User: The target is a Sel1 repeat family protein from Alphaproteobacteria: MLYGSKSGLDTEESVVYNFNQLERRAKDLIKAGRSADAIKIYLFMADGDQSLDGGYLGERLGICYEAIGDLHAAKYWYGRAVEENPDVRLASAEARVRLGEVSIHDIVDLAGK

The starting nanobody, numbered sequentially along its chain, is: QVQLVESGGGSVQAGGSLRLSCAASGRTSSITSIAWFRQAPGKERENVAVIMLNKGMIYYAESVKGRFTISRDNAKNTVYLQMNSLKPEDTAVYYCAAKESPRGSFRQERNYSYWGQGTQVTVSS

Predicted complex (target, then binder):
């Protein structure tokens, strides 16, 4: 359920979202070629979590933006994923290289030769 | 300071149900997540379920999805883990833990500052 389920504890609705259901829905949307909609879900899941769940959500956002052709956004989110968990987010690090990230150090060294 | 007290553990046959409780007291207003972890003999402690209080969001480990339900009673400052369709593989000491920081993965035990003493759950075949 994208919006969560209601609590019966009081008369005002208390909406509880399910991370697993949002995650499954986002992955299903990606498989269906609807990565732009998956981005909305992942951004909602990431809101208020500066760590991006140990970079996981950053990696998912990178994948989604890459799929819709926004390579600038894809590199940004892969970078955030690596920043949050460099030892685990190896696929994000490889994706940044694949998308043509060039280090300033490498550029400066080439110019000095 | 936050204190966590688990209760509701015990023995049950496979297919049965148990409900664990985690009563929180102290300065609980700073808590961003409350989680259940478990440790089976000879295994590393693993995340079971999380309730993210700031976001109104819940999470389950793959091994317990569809069988376990985490919930909260705000009035009692208590988090519950309803465990249905129990299997011998669910046998473990179950720990309640609380996370203060909005940073760090809610699934990683190293990000949890407060821990209960644990409650034993035993599921016989």
């Amino acid at each position: 359920m994208l919006y969560g389920s209601k609590s019966g504890l009081d008369t005002e609705e208390s909406v509880v979202y399910n991370f697993n259901q949002l995650e499954r829905r986002a992955k299903d949307l990606i498989k269906a070629g609807r990565s732009a909609d998956a981005i909305k879900i992942y951004l909602f899941m990431a809101d208020g979590d500066q760590s991006l769940d140990g970079g996981y959500l950053g990696e998912r956002l990178g994948i989604c933006y890459e799929a819709i052709g926004d390579l600038h956004a894809a590199k940004y989110w892969y970078g955030r994923a690596v920043e949050e968990n460099p030892d685990v987010r190896l696929a994000s690090a490889e994706a940044r290289v694949r998308l043509g990230e060039v280090s300033i150090h490498d550029i400066v060294d080439l110019a000095g030769k | 300071q936050v204190q966590l007290v688990e209760s509701g553990g015990g023995s049950v046959q496979a297919g049965g149900s148990l409900r664990l409780s985690c009563a929180a007291s102290g300065r609980t207003s700073s808590i961003t997540s409350i989680a259940w972890f478990r440790q089976a003999p000879g295994k590393e402690r693993e995340n079971v379920a999380v309730i993210m209080l700031n976001k109104g969001m819940i999470y389950y480990a793959e091994s317990v999805k569809g069988r376990f339900t985490i919930s909260r009673d705000n009035a009692k400052n208590t988090v519950y883990l309803q465990m249905n369709s129990l299997k011998p593989e669910d046998t473990a000491v179950y720990y309640c833990a609380a996370k203060e920081s909005p940073r760090g993965s809610f699934r990683q035990e190293r990000n949890y500052s407060y821990w209960g003493q644990g409650t034993q759950v035993t599921v016989s075949s």

How does it sit?

Model: All structures and binding effects here are computed, not measured. CDR2 runs along a target strand, with binder G56 and I58 pairing backbones with target Y17 and F19. Binder M52, M57, Y59 and F106 gather around target F19, while framework Y60 and K65 meet target N20. In CDR3, S105, F106 and R107 converge on target D53.

User: What does F106L do in CDR3?

Model: It is predicted to be very harmful. F106 rests against target F19 and D53, whereas the leucine variant has no reliable docked position. The aromatic ring probably supplies a broad surface that leucine cannot match.

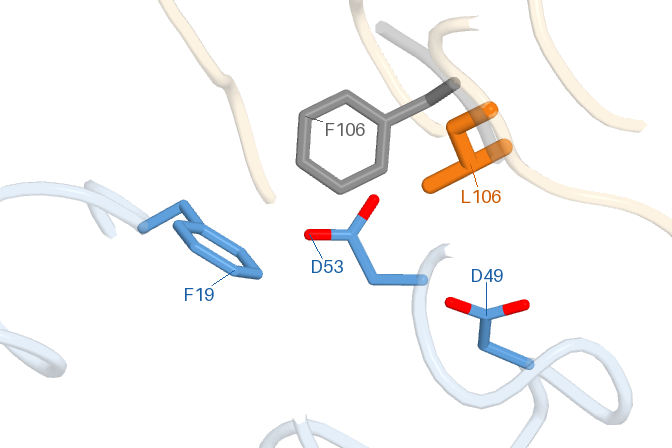
F106L beside target F19, D49 and D53, with the old side chain gray, the new one orange and target residues blue. Only one of the repeated predictions is pictured each time, with dashes for its possible hydrogen bonds; the description keeps to bonds found in a majority of the models.

User: And I58V in CDR2?

Model: The modelled interaction gets stronger, making this the reference, the design that further mutations build on. Like isoleucine, valine touches target V16 and N18 and pairs with the Y17 and F19 backbone. Binder K55 also gains contact with target F44. A smaller side chain that still favors strands may fit more easily.

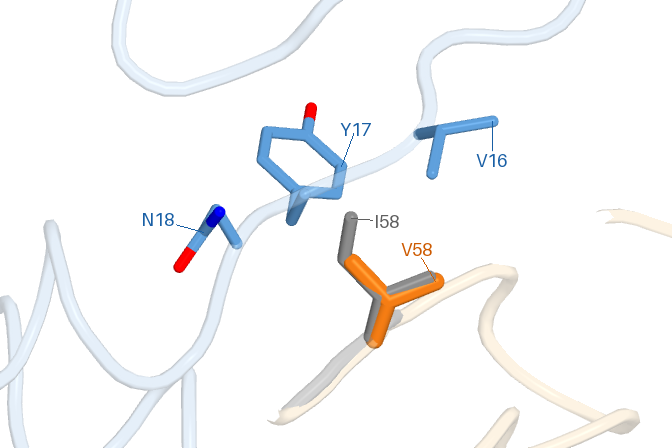
I58V with target V16, Y17 and N18.

User: What about N54K in CDR2 with P102G in CDR3?

Model: Together they are predicted to stabilize the complex, and both are kept. K54 settles against target G48, which asparagine only grazed. G102 gives up most of proline's contact with target Q50, and binder G56 loses its backbone bond to target Y17. Lysine's reach or glycine's flexibility could be responsible.

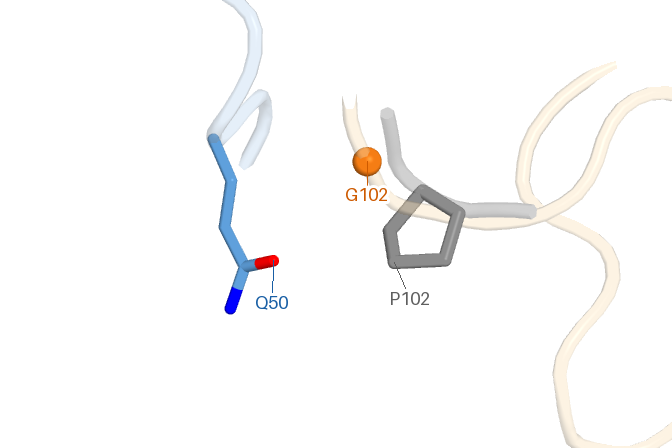
P102G with target Q50.

User: How does M57I fare?

Model: The modelled interaction gets much weaker. Methionine touches target Y17 and F19 in this reference, and isoleucine adds L22, F44 and M45. However, the binder shifts. Its K55 trades backbone bonds to target F44 and D47 for a salt bridge with D47, and its Y60 loses the bond to target N20. The rearrangement may cost more than the extra packing returns.

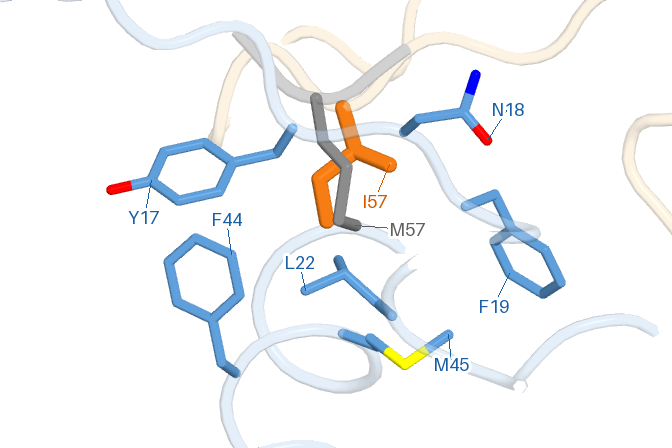
M57I among target Y17, F19, L22, F44 and M45.

User: What happens with G104R in CDR3?

Model: It is predicted to destabilize the complex greatly. Arginine keeps glycine's backbone bond to target S51 and adds no contact itself. Binder K55 loses its packing on target F44, though backbone bonds to target M45 and Y17 return. The contacts explain little, but the loop may need glycine's freedom here.

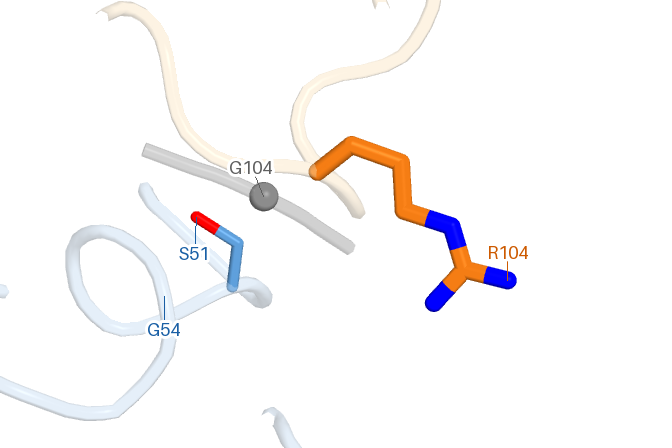
G104R near target S51 and G54.

User: And G102Q with R103V?

Model: The pair is predicted to be harmful. Glutamine brushes target D49, Q50 and S51, where glycine brushed only Q50, and valine skims S51 as arginine did. The binder shifts without either new residue gaining a firm hold. Their separate effects are unclear.

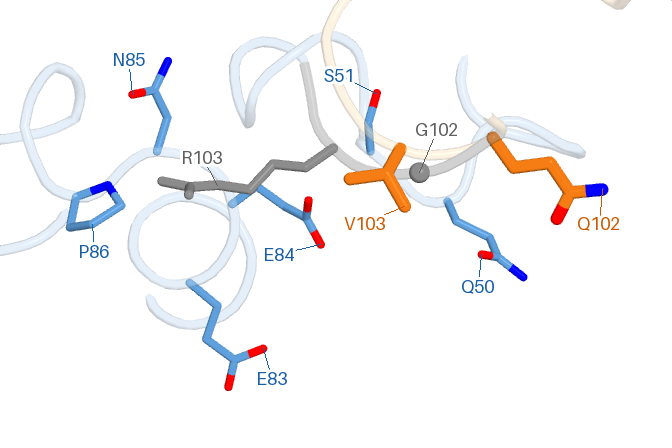
G102Q and R103V near target Q50, S51, E83 and E84.

User: What do L53F and G56N do in CDR2?

Model: They strengthen the modelled interaction and join the reference. Position 53 has no lasting target contact either way. Where glycine hardly met the strand, N56 hydrogen-bonds to target S14 and the V15 backbone, rests on V16 and pairs with Y17. Binder K54 and K55 engage target D47 through a hydrogen bond and a salt bridge, though K55 loses backbone bonds. Asparagine's amide is a plausible contributor, but F53 arrives with it, so credit stays shared.

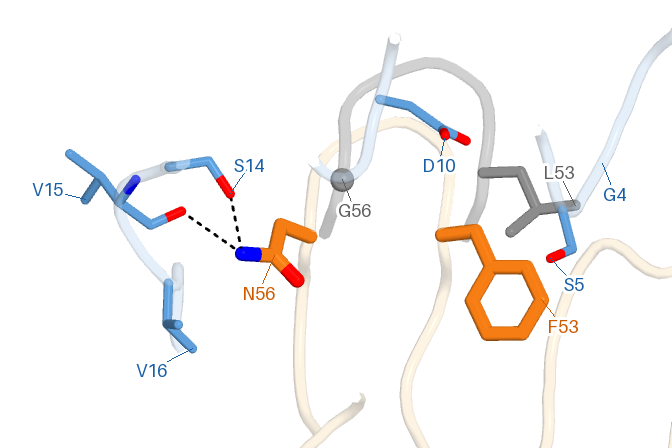
G56N and L53F, with target S14, V15 and V16.

User: What about T28S in CDR1?

Model: It is predicted to be harmless, with no gain, so the reference stands. Neither residue makes steady contact with the target.

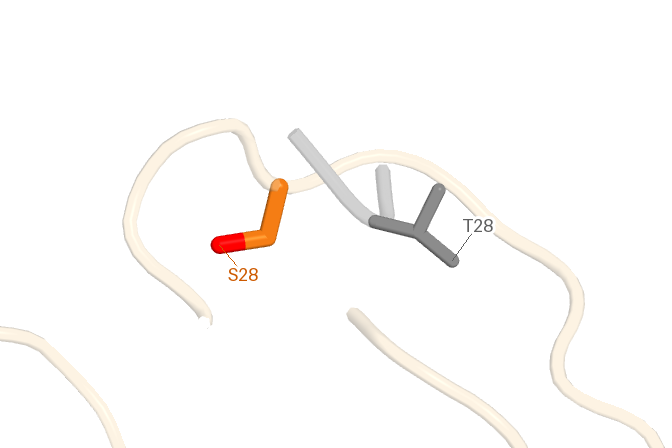
T28S, with the old binder overlaid on the new pose and no target residue close enough to draw.

User: What does M57I do on the current reference?

Model: The modelled interaction is about unchanged, and methionine stays. Isoleucine keeps target Y17, F19 and F44 but lets go of L22 and M45. This time the binder holds its position, which suggests that the cost of this mutation depends on its surroundings.

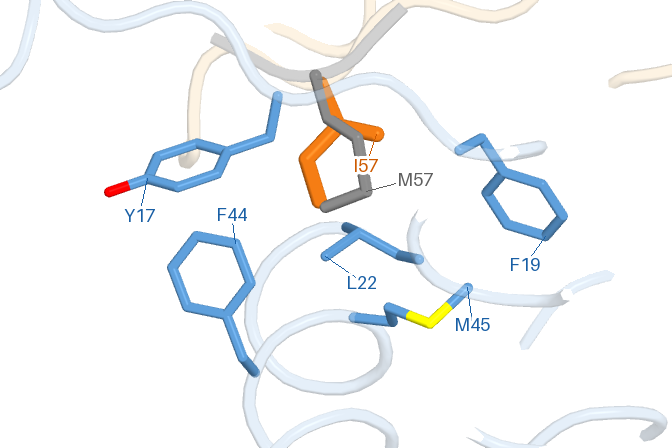
M57I with target Y17, F19, L22, F44 and M45.

User: And N56K?

Model: A large destabilization is predicted. Lysine retains the backbone pairing with target Y17 but loses asparagine's contacts with S14, V15 and V16. The binder shifts, its M52 leaving target F19 and its K54 leaving D47. A short amide seems to suit this strand edge better than a long, charged side chain.

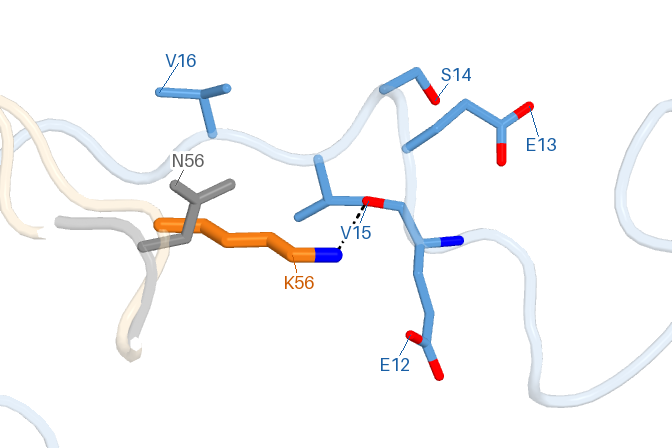
N56K beside target S14, V15 and V16.

User: How about T28N?

Model: The predicted effect is neutral, so it is not kept. Asparagine, like threonine and serine, finds no stable partner on the target.

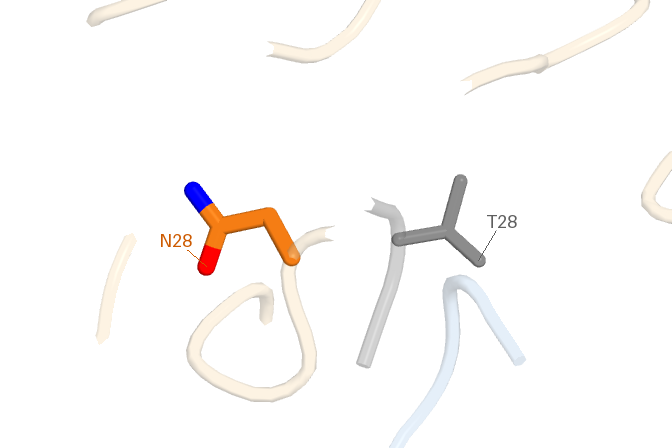
T28N, with the old binder overlaid on the new pose and no target residue near enough to show.

User: And I31T, also in CDR1?

Model: It is predicted to be helpful and becomes part of the reference. Neither residue touches the target consistently, so the contacts do not explain the gain.

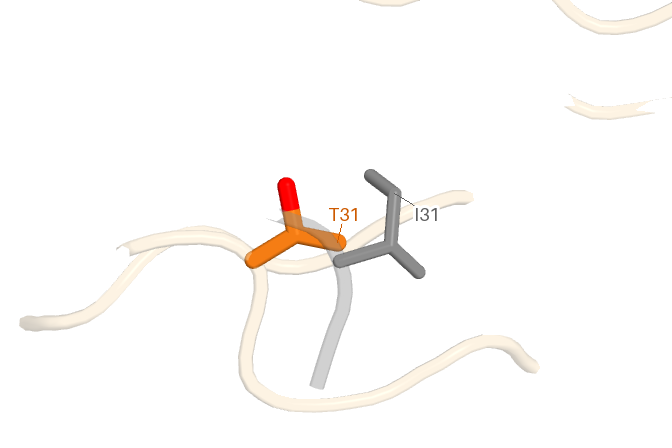
I31T, with no target residue close enough to draw.

User: What does K99S do in CDR3?

Model: The modelled interaction gets weaker. Lysine only grazes target S51, and serine loses even that, although binder G104 gains a backbone bond to target G54. K99 may help shape the loop, but the contacts leave the cause open.

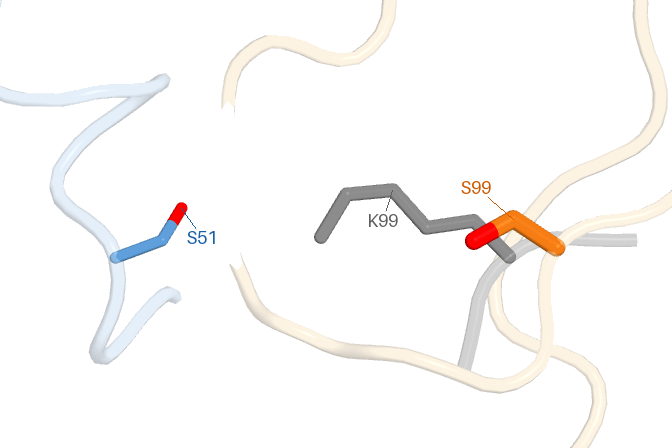
K99S near target S51.

User: What about N56L with S105K?

Model: This variant is predicted to be very harmful. Leucine keeps target V16 and Y17 but cannot make asparagine's side-chain bond to the V15 backbone. K105 loses serine's hydrogen bond to target D53 and brings positive charge near target R89. Binder M57 also slips off target L22 and F44. Either mutation could be at fault.

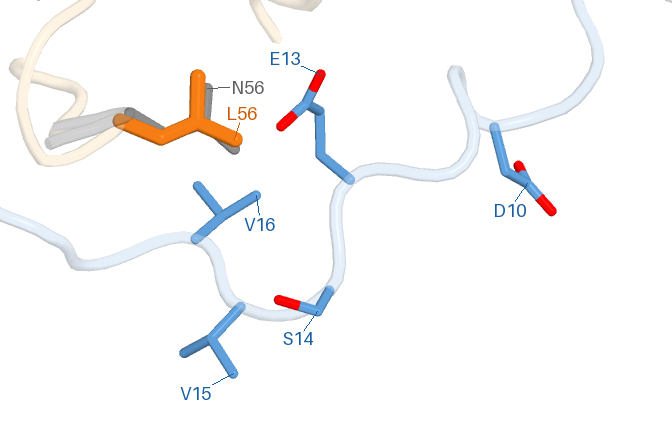
N56L beside target S14, V15 and V16.

User: And G102F?

Model: It greatly weakens the modelled interaction. Glycine just brushes target S51, while phenylalanine lies against G48 and Q50 and bonds to the Q50 backbone. But the binder shifts, pulling its K54 from target D47 and its M57 from M45. The bulky ring seems to gain contacts at CDR2's expense.

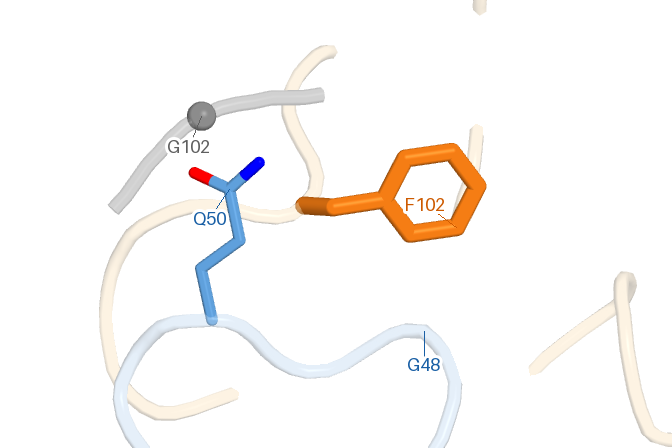
G102F with target G48 and Q50, the old binder overlaid on the new pose.

User: How do V58L and G104E fare?

Model: They are predicted to destabilize the complex severely. Leucine keeps the strand pairing but loses target N18, and glutamate keeps only glycine's backbone bond to target S51. Binder R103 gains a salt bridge with target E84 but nears target R80, while binder K54 loses target D47 and G48. The loss fits a preference for glycine at 104, though leucine may contribute.

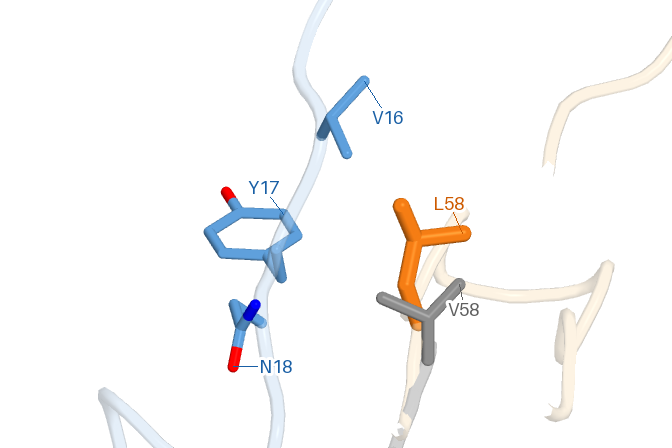
V58L with target V16, Y17 and N18.

User: Which design comes out best overall?

Model: The reference carrying I31T, L53F, N54K, G56N, I58V and P102G has a confidently modelled interface and is predicted to bind far better than the start. Its sequence is: QVQLVESGGGSVQAGGSLRLSCAASGRTSSTTSIAWFRQAPGKERENVAVIMFKKNMVYYAESVKGRFTISRDNAKNTVYLQMNSLKPEDTAVYYCAAKESGRGSFRQERNYSYWGQGTQVTVSS

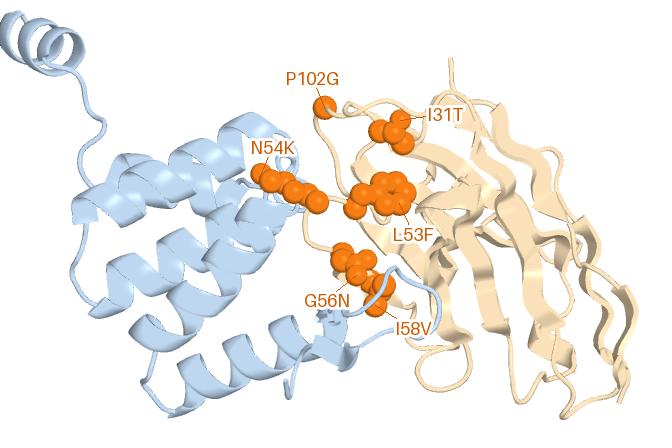
The whole final complex, with the target pale blue, the binder pale orange and side chains that differ from the start as orange spheres.

User: So what does this target want from a binder?

Model: The predictions favor a CDR2 paired with the target's V15 to F19 strand, with a short amide at binder 56 and a compact valine at 58. Target F19 takes hydrophobic cover from binder M52, M57, Y59 and especially aromatic F106. Binder lysines at 54 and 55 complement target D47, while binder S105 and R107 give target D53 a hydrogen bond and an opposite charge.

The predictions also favor keeping binder K99, T31 and glycines at 102 and 104. They argue against bulk at those glycines, lysine at 56, leucine at 106, and new contacts that displace CDR2.